# Minibinder design against a Kitasatospora RICIN domain-containing protein

The target is a RICIN domain-containing protein from an unclassified Kitasatospora.

Target sequence: MQDIKRKRPSARGKLLAPLCAALLTAAASVGATGTASAAGDTGEWLVSSSSQLCADAPGASTRWGTHVDQWDCVSQSNELWIRQKVRTVKGKAYYLLKNTATRLCMNVDHARRDNGAPIIEWGCNSSSDNELWHPILITDNSQEWVNLRSNKCLTVAGDAHDNGAWLIQYDCGRHGDQIWITSGG

Starting binder sequence: MSRVKLDPTDENADEYYEIGYKVQGAFERNKPGEPDKNEKMFALAQMLLGMTEEEREAYIKEHLEK

Predicted structure:
Amino acid sequence: MQDIKRKRPSARGKLLAPLCAALLTAAASVGATGTASAAGDTGEWLVSSSSQLCADAPGASTRWGTHVDQWDCVSQSNELWIRQKVRTVKGKAYYLLKNTATRLCMNVDHARRDNGAPIIEWGCNSSSDNELWHPILITDNSQEWVNLRSNKCLTVAGDAHDNGAWLIQYDCGRHGDQIWITSGG
Amino acid sequence: MSRVKLDPTDENADEYYEIGYKVQGAFERNKPGEPDKNEKMFALAQMLLGMTEEEREAYIKEHLEK
Repeated sequence: MQDIKRKRPSARGKLLAPLCAALLTAAASVGATGTASAAGDTGEWLVSSSSQLCADAPGASTRWGTHVDQWDCVSQSNELWIRQKVRTVKGKAYYLLKNTATRLCMNVDHARRDNGAPIIEWGCNSSSDNELWHPILITDNSQEWVNLRSNKCLTVAGDAHDNGAWLIQYDCGRHGDQIWITSGG
Repeated sequence: MSRVKLDPTDENADEYYEIGYKVQGAFERNKPGEPDKNEKMFALAQMLLGMTEEEREAYIKEHLEK
């Protein structure tokens, strides 16, 4: 597994600190460590229903234009995404998908509208339709993510099952490579 | 920090992203890992997008490219 990606070795973010205490109905004294108190920064995994791999910011790179890929799901902040509501358009809520490690947002490279356009990380811009995504629910914890500008879905390129495969946009069709299972971090 | 930033249009999308990529390159060469990088990059990109094409090309060549 030397091709593209490695797990970040150091605990970096504040999001990793709550892991040790968040899970139980234990005494109120641990309430500050509960997941509810960190909800704004907690984020969630986006797991491809086809590959079972997680949407990933490779190497937690803060470089604008870094391609979003899929990778083994690990408990690291570069695989955690916050959906930040920005606005409602024709009754549909649209969100930034913000990486908790890089603080960058999922973006369609060059605002392309065609199938196969890569998904990159870019500076978060809530005014950009190109960074806004709407969840179309499939189950109670899975959805397609539809780009406001292109109306295309967040998809694993080529239905790949390997680490490091890029995410792209593609016509929505409820295929497994564009259905994302959300799980709390 | 609230950021009211220009949105790419169909007409300026290539320009918008190419400016962002050039600004990103300049930050990597001169100040890798700088805190508040995203805000500084947006501010520079927004300034450049507001210039004429000729002014922008001159600025990039003089200040952002080697």

None of these binders has been made or tested, and all structures and binding effects are computed predictions.

## 1. Gln24Tyr

Carrying Gln24Tyr, the binder is predicted to bind less well than the starting design. Gln24, in the binder's first helix, lies against the target's Arg63 and Trp64 and hydrogen-bonds to the Trp64 backbone. With tyrosine, no reliable binding arrangement emerges. A rigid ring may be unable to reproduce the fit of the flexible amide.

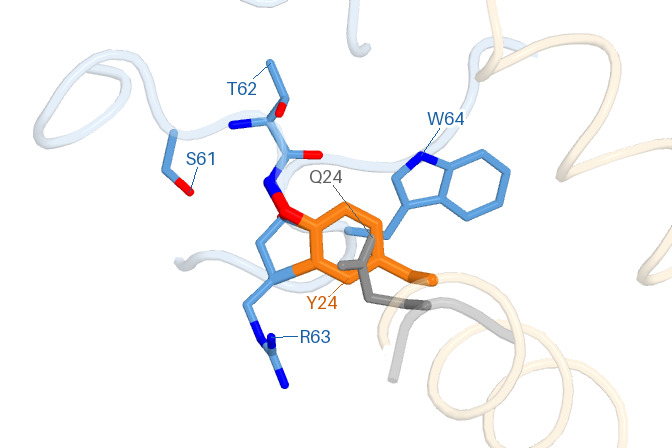
Gln24Tyr near the target's Arg63 and Trp64, with the old side chain gray, the new one orange and target residues blue. Throughout, dashed lines are the polar contacts of just the one model drawn; the discussion ignores those that don't recur across predictions.

## 2. Lys37Pro and His63Tyr

Together, Lys37Pro and His63Tyr push predicted binding upward. The positions lie in the binder's second and third helices, and neither touches the target consistently before or after. Elsewhere, the binder's Phe42 loses contact with the target's Cys124. The contacts do not explain the gain, and neither mutation can be credited alone. Both enter the running best.

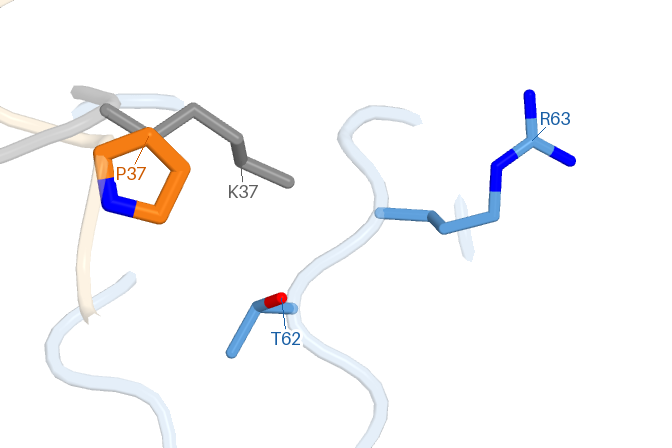
Lys37Pro, shown with the target's Thr62 and Arg63.

## 3. Asp7Lys

For binding to the target, Asp7Lys is predicted to be beneficial. Asp7, in the binder's N-terminal loop, touches the target's Ser127 and Ser128 but puts a negative charge near its Asp129. Lysine keeps the Ser127 contact and forms a salt bridge with Asp129, so replacing repulsion with attraction probably explains the gain. The target's Ser128 also acquires a contact with the binder's Pro8 and a hydrogen bond with its Tyr16. Lys7 is carried forward.

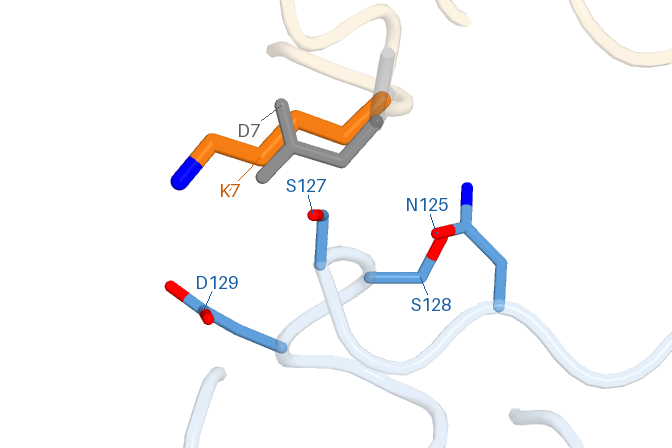
Asp7Lys beside the target's Ser127, Ser128 and Asp129.

## 4. Tyr17Leu and Asn38Val

With Tyr17Leu and Asn38Val introduced, predicted affinity falls sharply. Tyr17, in the binder's first helix, hydrogen-bonds to the target's Asn107 and Asn130 and rests against Asn107, His110 and Trp122. Asn38, in its second helix, hydrogen-bonds to the target's Trp64 and touches Leu104. The candidate cannot be placed on the target with confidence. Neither aliphatic side chain can make those hydrogen bonds, though which loss matters more is unresolved.

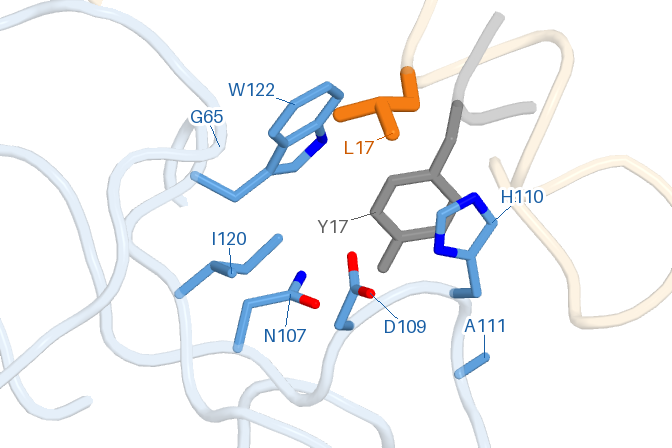
Tyr17Leu among the target's Asn107, His110, Ile120 and Trp122.

## 5. Lys7Met and Glu28Asp

What Lys7Met and Glu28Asp do is greatly reduce predicted binding. Methionine still touches the target's Ser127 but has no charge to pair with Asp129. At position 28, in the binder's first helix, aspartate keeps the charge but loses the salt bridge to the target's Arg63, plausibly because it is one carbon shorter. The binder's Tyr16 also loses its bond to the target's Ser128. New contacts from the binder's Phe42 to the target's Trp64, Gly123 and Cys124 evidently do not compensate.

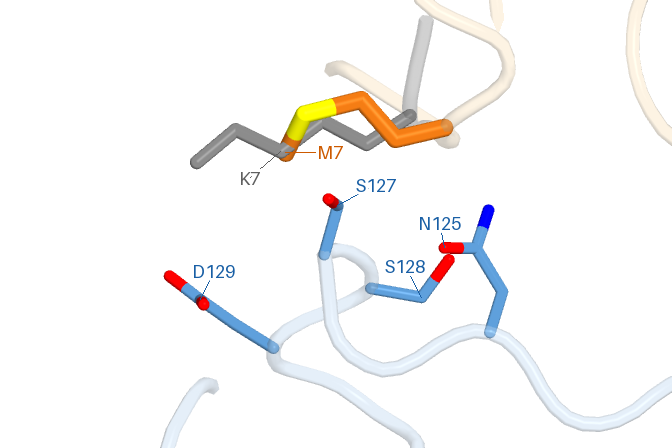
Lys7Met near the target's Ser127, Ser128 and Asp129.

## 6. Tyr17Thr and Tyr21Val

One would expect the Tyr17Thr and Tyr21Val candidate to bind far more weakly than the running best. These binder tyrosines sit one helical turn apart, and both lie against the target's Trp122, with Tyr21 also covering Gly65. Without them, the model finds no dependable complex. Short, branched side chains probably cannot fill the space of two rings, and threonine's hydroxyl lacks the reach of tyrosine's.

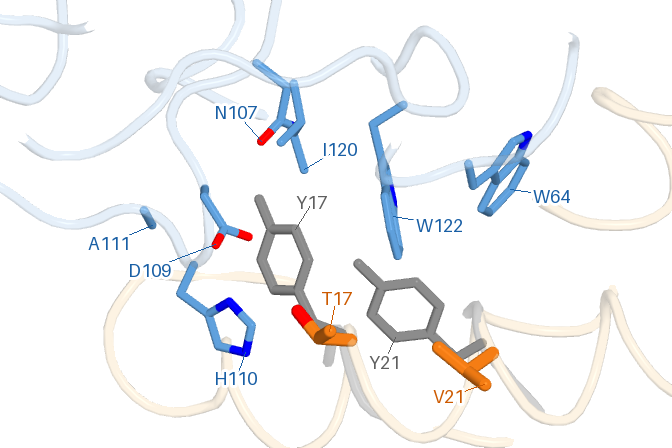
Tyr17Thr and Tyr21Val, laid onto the earlier design's pose, with the target's Asn107, His110 and Trp122.

## 7. Lys7Tyr

Carrying Lys7Tyr, the binder is predicted to be much impaired relative to the running best. Tyrosine touches the target's Ser127 and Ser128, but the salt bridge to Asp129 disappears. The binder also shifts, bringing its Phe42 against the target's Trp64. This single mutation, in line with the aspartate and methionine results, suggests that position 7 needs positive charge more than added contact surface.

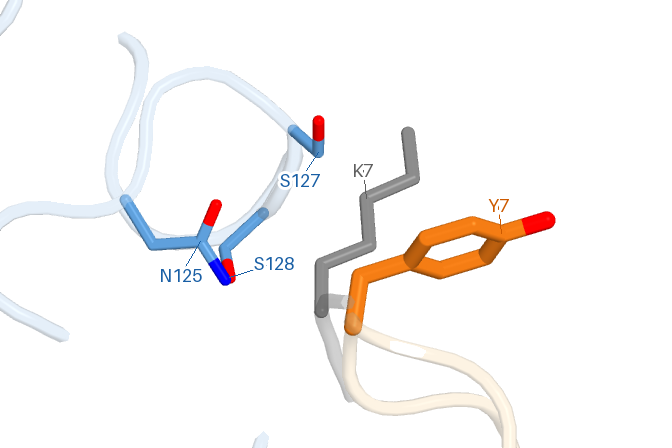
Lys7Tyr near the target's Asn125, Ser127 and Ser128, with the old binder laid onto the new pose.

## 8. Tyr21Asn and Gln24Asn

Tyr21Asn and Gln24Asn together push predicted binding downward. The binder's Asn21 still touches the target's Trp122 but leaves Gly65. Its Asn24 keeps the contact and backbone hydrogen bond with the target's Trp64 but no longer reaches Arg63.

The binder's Arg29 gains hydrogen bonds to the target's Thr62, while its Lys7 and Glu28 lose their salt bridges and its Tyr16 loses the bond to the target's Ser128. Shortening these side chains appears to disturb contacts well beyond them.

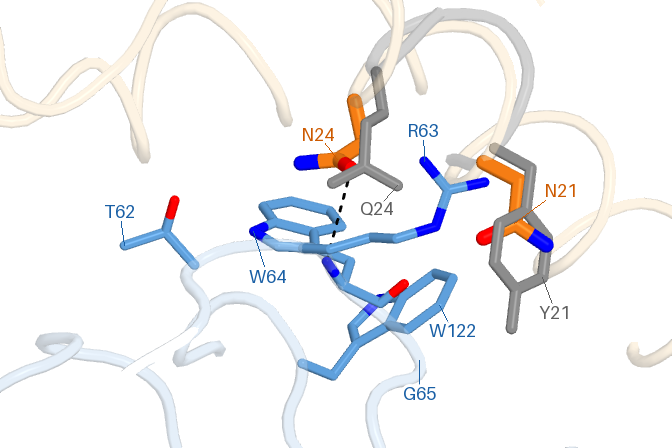
Tyr21Asn and Gln24Asn with the target's Arg63, Trp64, Gly65 and Trp122.

## 9. Met41Lys and Phe42Arg

For binding to the target, Met41Lys with Phe42Arg is predicted to be very harmful. In the binder's second helix, Met41 leans on the target's Trp64 and Phe42 on Asn125. The mutated binder has no convincing placement. A likely reason is the cost of partly burying two positive charges where hydrophobic side chains sat, although their separate effects are unknown.

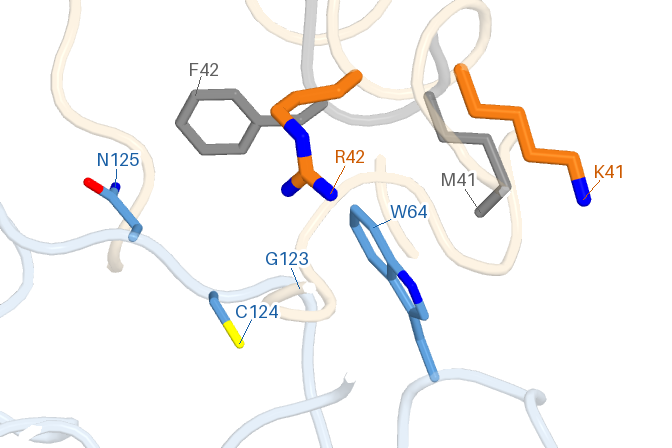
Met41Lys and Phe42Arg, laid onto the earlier design's pose, with the target's Trp64, Gly123 and Asn125.

## 10. Lys5Ile and Tyr16Phe

With Lys5Ile and Tyr16Phe introduced, predicted affinity falls. Lys5, in the binder's N-terminal loop, only grazes the target's Ser127, and isoleucine makes no lasting contact. Tyr16, in the first helix, hydrogen-bonds to the target's Asn125 and Ser128, whereas phenylalanine merely brushes these residues and Trp122. The missing hydroxyl is the likelier cause, but this candidate does not isolate it.

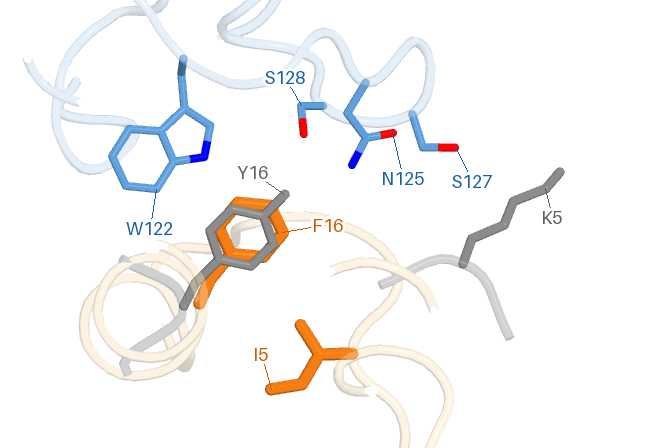
Lys5Ile and Tyr16Phe near the target's Trp122, Asn125, Ser127 and Ser128.

## 11. Lys5Phe

What Lys5Phe does is boost predicted binding. Where lysine skims the target's Ser127, phenylalanine lightly touches both Ser127 and Asn125. The flat ring may cover this target loop a little better, but such faint contacts explain the gain only in part. Phe5 joins the running best.

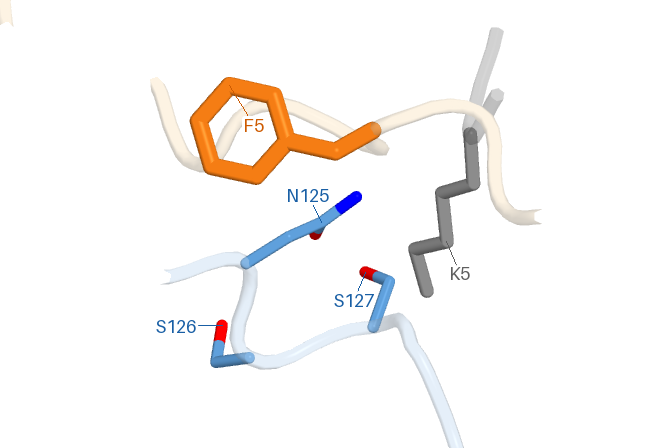
Lys5Phe beside the target's Asn125, Ser126 and Ser127.

## 12. Ala45Leu

One would expect the Ala45Leu candidate to bind more weakly than the running best. Neither side chain at this second-helix position holds a contact with the target, yet the binder moves. Its Phe5, Tyr16 and Tyr17 gain contacts with the target's Asn125, Trp122 and Ile120, respectively. It loses the Lys7 salt bridge, the Pro8 contact with the target's Ser128 and the Tyr16 hydrogen bond to the target's Asn125. The bulkier leucine may act indirectly, by altering the binder's internal packing.

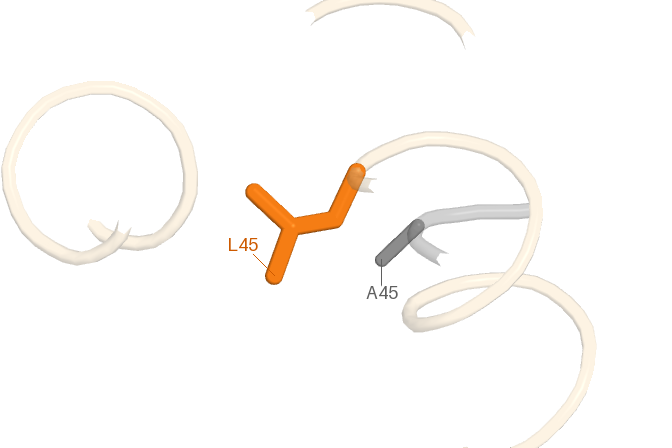
Ala45Leu, with no target residue close enough to be drawn.

## 13. Gln24Arg

Carrying Gln24Arg, the binder is predicted to bind far less well than the running best. Glutamine's fit against the target's Arg63 and Trp64 gives way to an uncertain complex. Repulsion from Arg63 could contribute, but neutral tyrosine and asparagine also appear in poorer candidates, so size and hydrogen-bond geometry probably matter too.

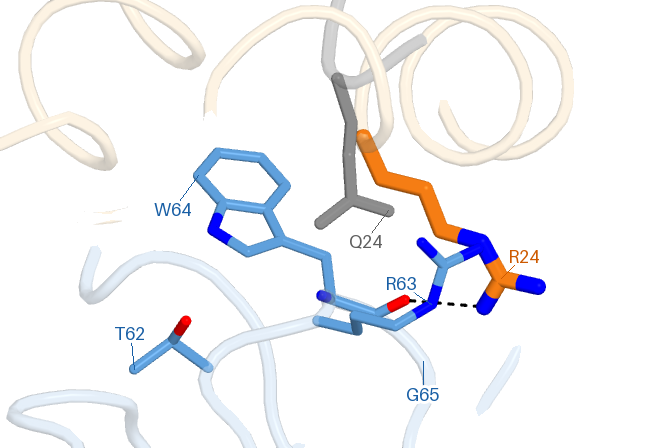
Gln24Arg near the target's Thr62, Arg63, Trp64 and Gly65.

## 14. Phe42Met and Glu65Lys

Phe42Met and Glu65Lys together push predicted binding steeply downward. Phenylalanine touches only the target's Asn125, while methionine also reaches Trp64 and Gly123. Position 65, in the binder's C-terminal loop, has no stable target contact with either charge. The binder shifts on the target, but the contacts do not account for the loss or assign it to one mutation.

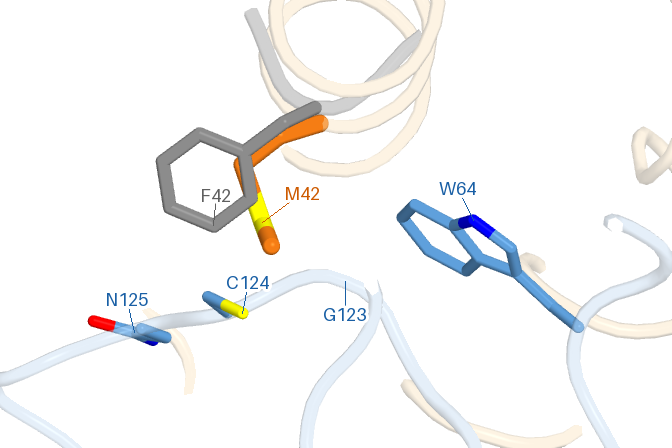
Phe42Met with the target's Trp64, Gly123, Cys124 and Asn125.

## 15. Gln24Thr

For binding to the target, Gln24Thr is predicted to be strongly harmful, and no trustworthy complex results. Threonine is polar but probably too short to replace the binder's hydrogen bond to the backbone of the target's Trp64. With both larger and smaller replacements faring worse, this site appears to favor glutamine's particular length and amide group.

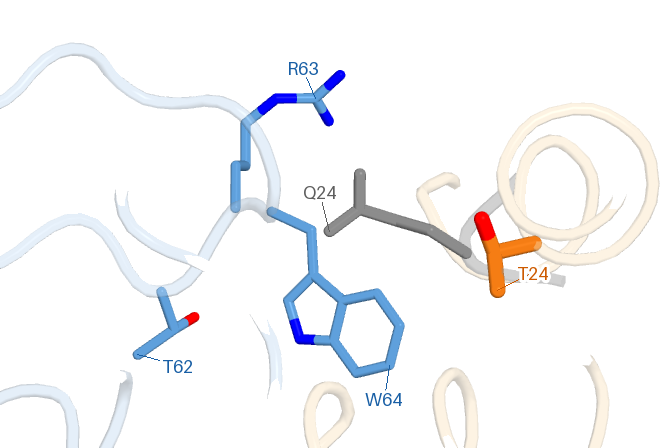
Gln24Thr, laid onto the earlier design's pose, with the target's Thr62, Arg63 and Trp64.

## 16. Tyr21Arg

With Tyr21Arg introduced, predicted affinity drops steeply. Arginine keeps tyrosine's contact with the target's Trp122, leaves Gly65, and both touches Trp64 and hydrogen-bonds to its backbone. The binder's Tyr17 also gains the target's Ile120. However, the new positive charge sits near the target's Arg63, which loses its salt bridge to the binder's Glu28. That likely adds to the cost of removing the ring, a loss shared with the valine and asparagine candidates.

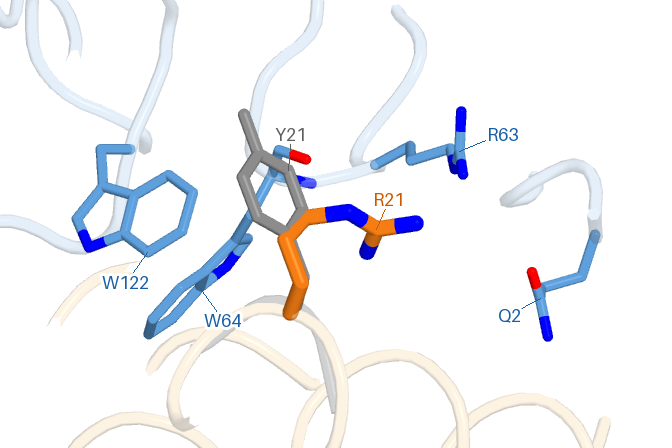
Tyr21Arg near the target's Arg63, Trp64 and Trp122, with the old binder laid onto the new pose.

## 17. Phe42Met and Met47Glu

What Phe42Met and Met47Glu do is raise predicted binding. Methionine again extends the contact at position 42 from the target's Asn125 to Trp64 and Gly123. Position 47, also in the binder's second helix, makes no regular target contact before or after. The binder's Phe5 now settles against the target's Asn125 and forms a backbone hydrogen bond with Ser127.

Met42 makes the same contacts in candidate 14, with the opposite outcome, so the accompanying mutation appears to matter and methionine cannot take the credit alone. Both mutations are kept.

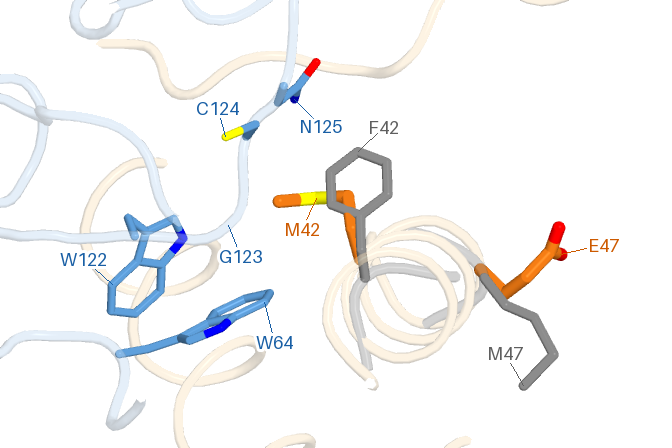
Phe42Met and Met47Glu, shown with the target's Trp64, Trp122, Gly123 and Asn125.

## The final design and what the target favors

Candidate 17 is the best overall, with a confidently modelled interface and predicted binding far better than the start. It carries Lys5Phe, Asp7Lys, Lys37Pro, Phe42Met, Met47Glu and His63Tyr.

Final binder sequence: MSRVFLKPTDENADEYYEIGYKVQGAFERNKPGEPDPNEKMMALAQELLGMTEEEREAYIKEYLEK

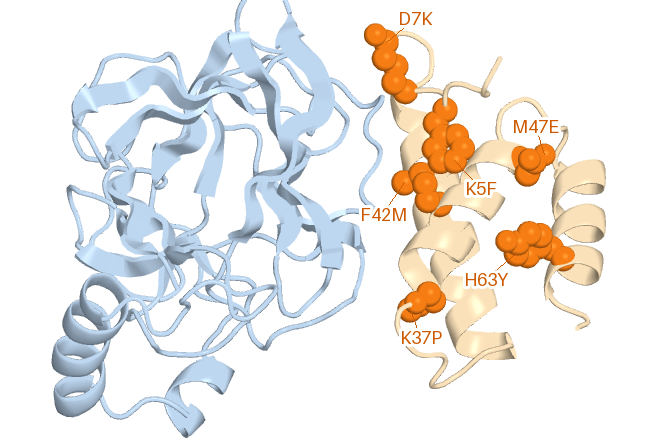
The final complex, with the target pale blue, the binder pale orange and side chains that differ from the start as orange spheres.

The predictions favor an interface built around the target's Trp64 and Trp122. On the binder, that means tyrosines at 17 and 21 against Trp122, and glutamine at 24, a hydrogen-bonding residue at 38 and uncharged, hydrophobic residues at 41 and 42 around Trp64. The evidence for positions 17, 38, 41 and 42 comes only from paired mutations.

Along the target loop from Asn125 to Asp129, they favor a binder with phenylalanine at 5, lysine at 7 and, less certainly, a tyrosine hydroxyl at 16. The binder's Glu28 supplies a long acidic side chain for the target's Arg63. Its Leu6 backbone bonds to the target's Asn125 and its Asp10 pairs with the target's Arg113 and Arg149, though neither position is varied here.

The predictions disfavor like charges near the target's Asp129 or Arg63, shortened side chains at the binder's main contacts, and added bulk at binder position 45. Extra contact surface is generally a poor trade when it costs a salt bridge or hydrogen bond.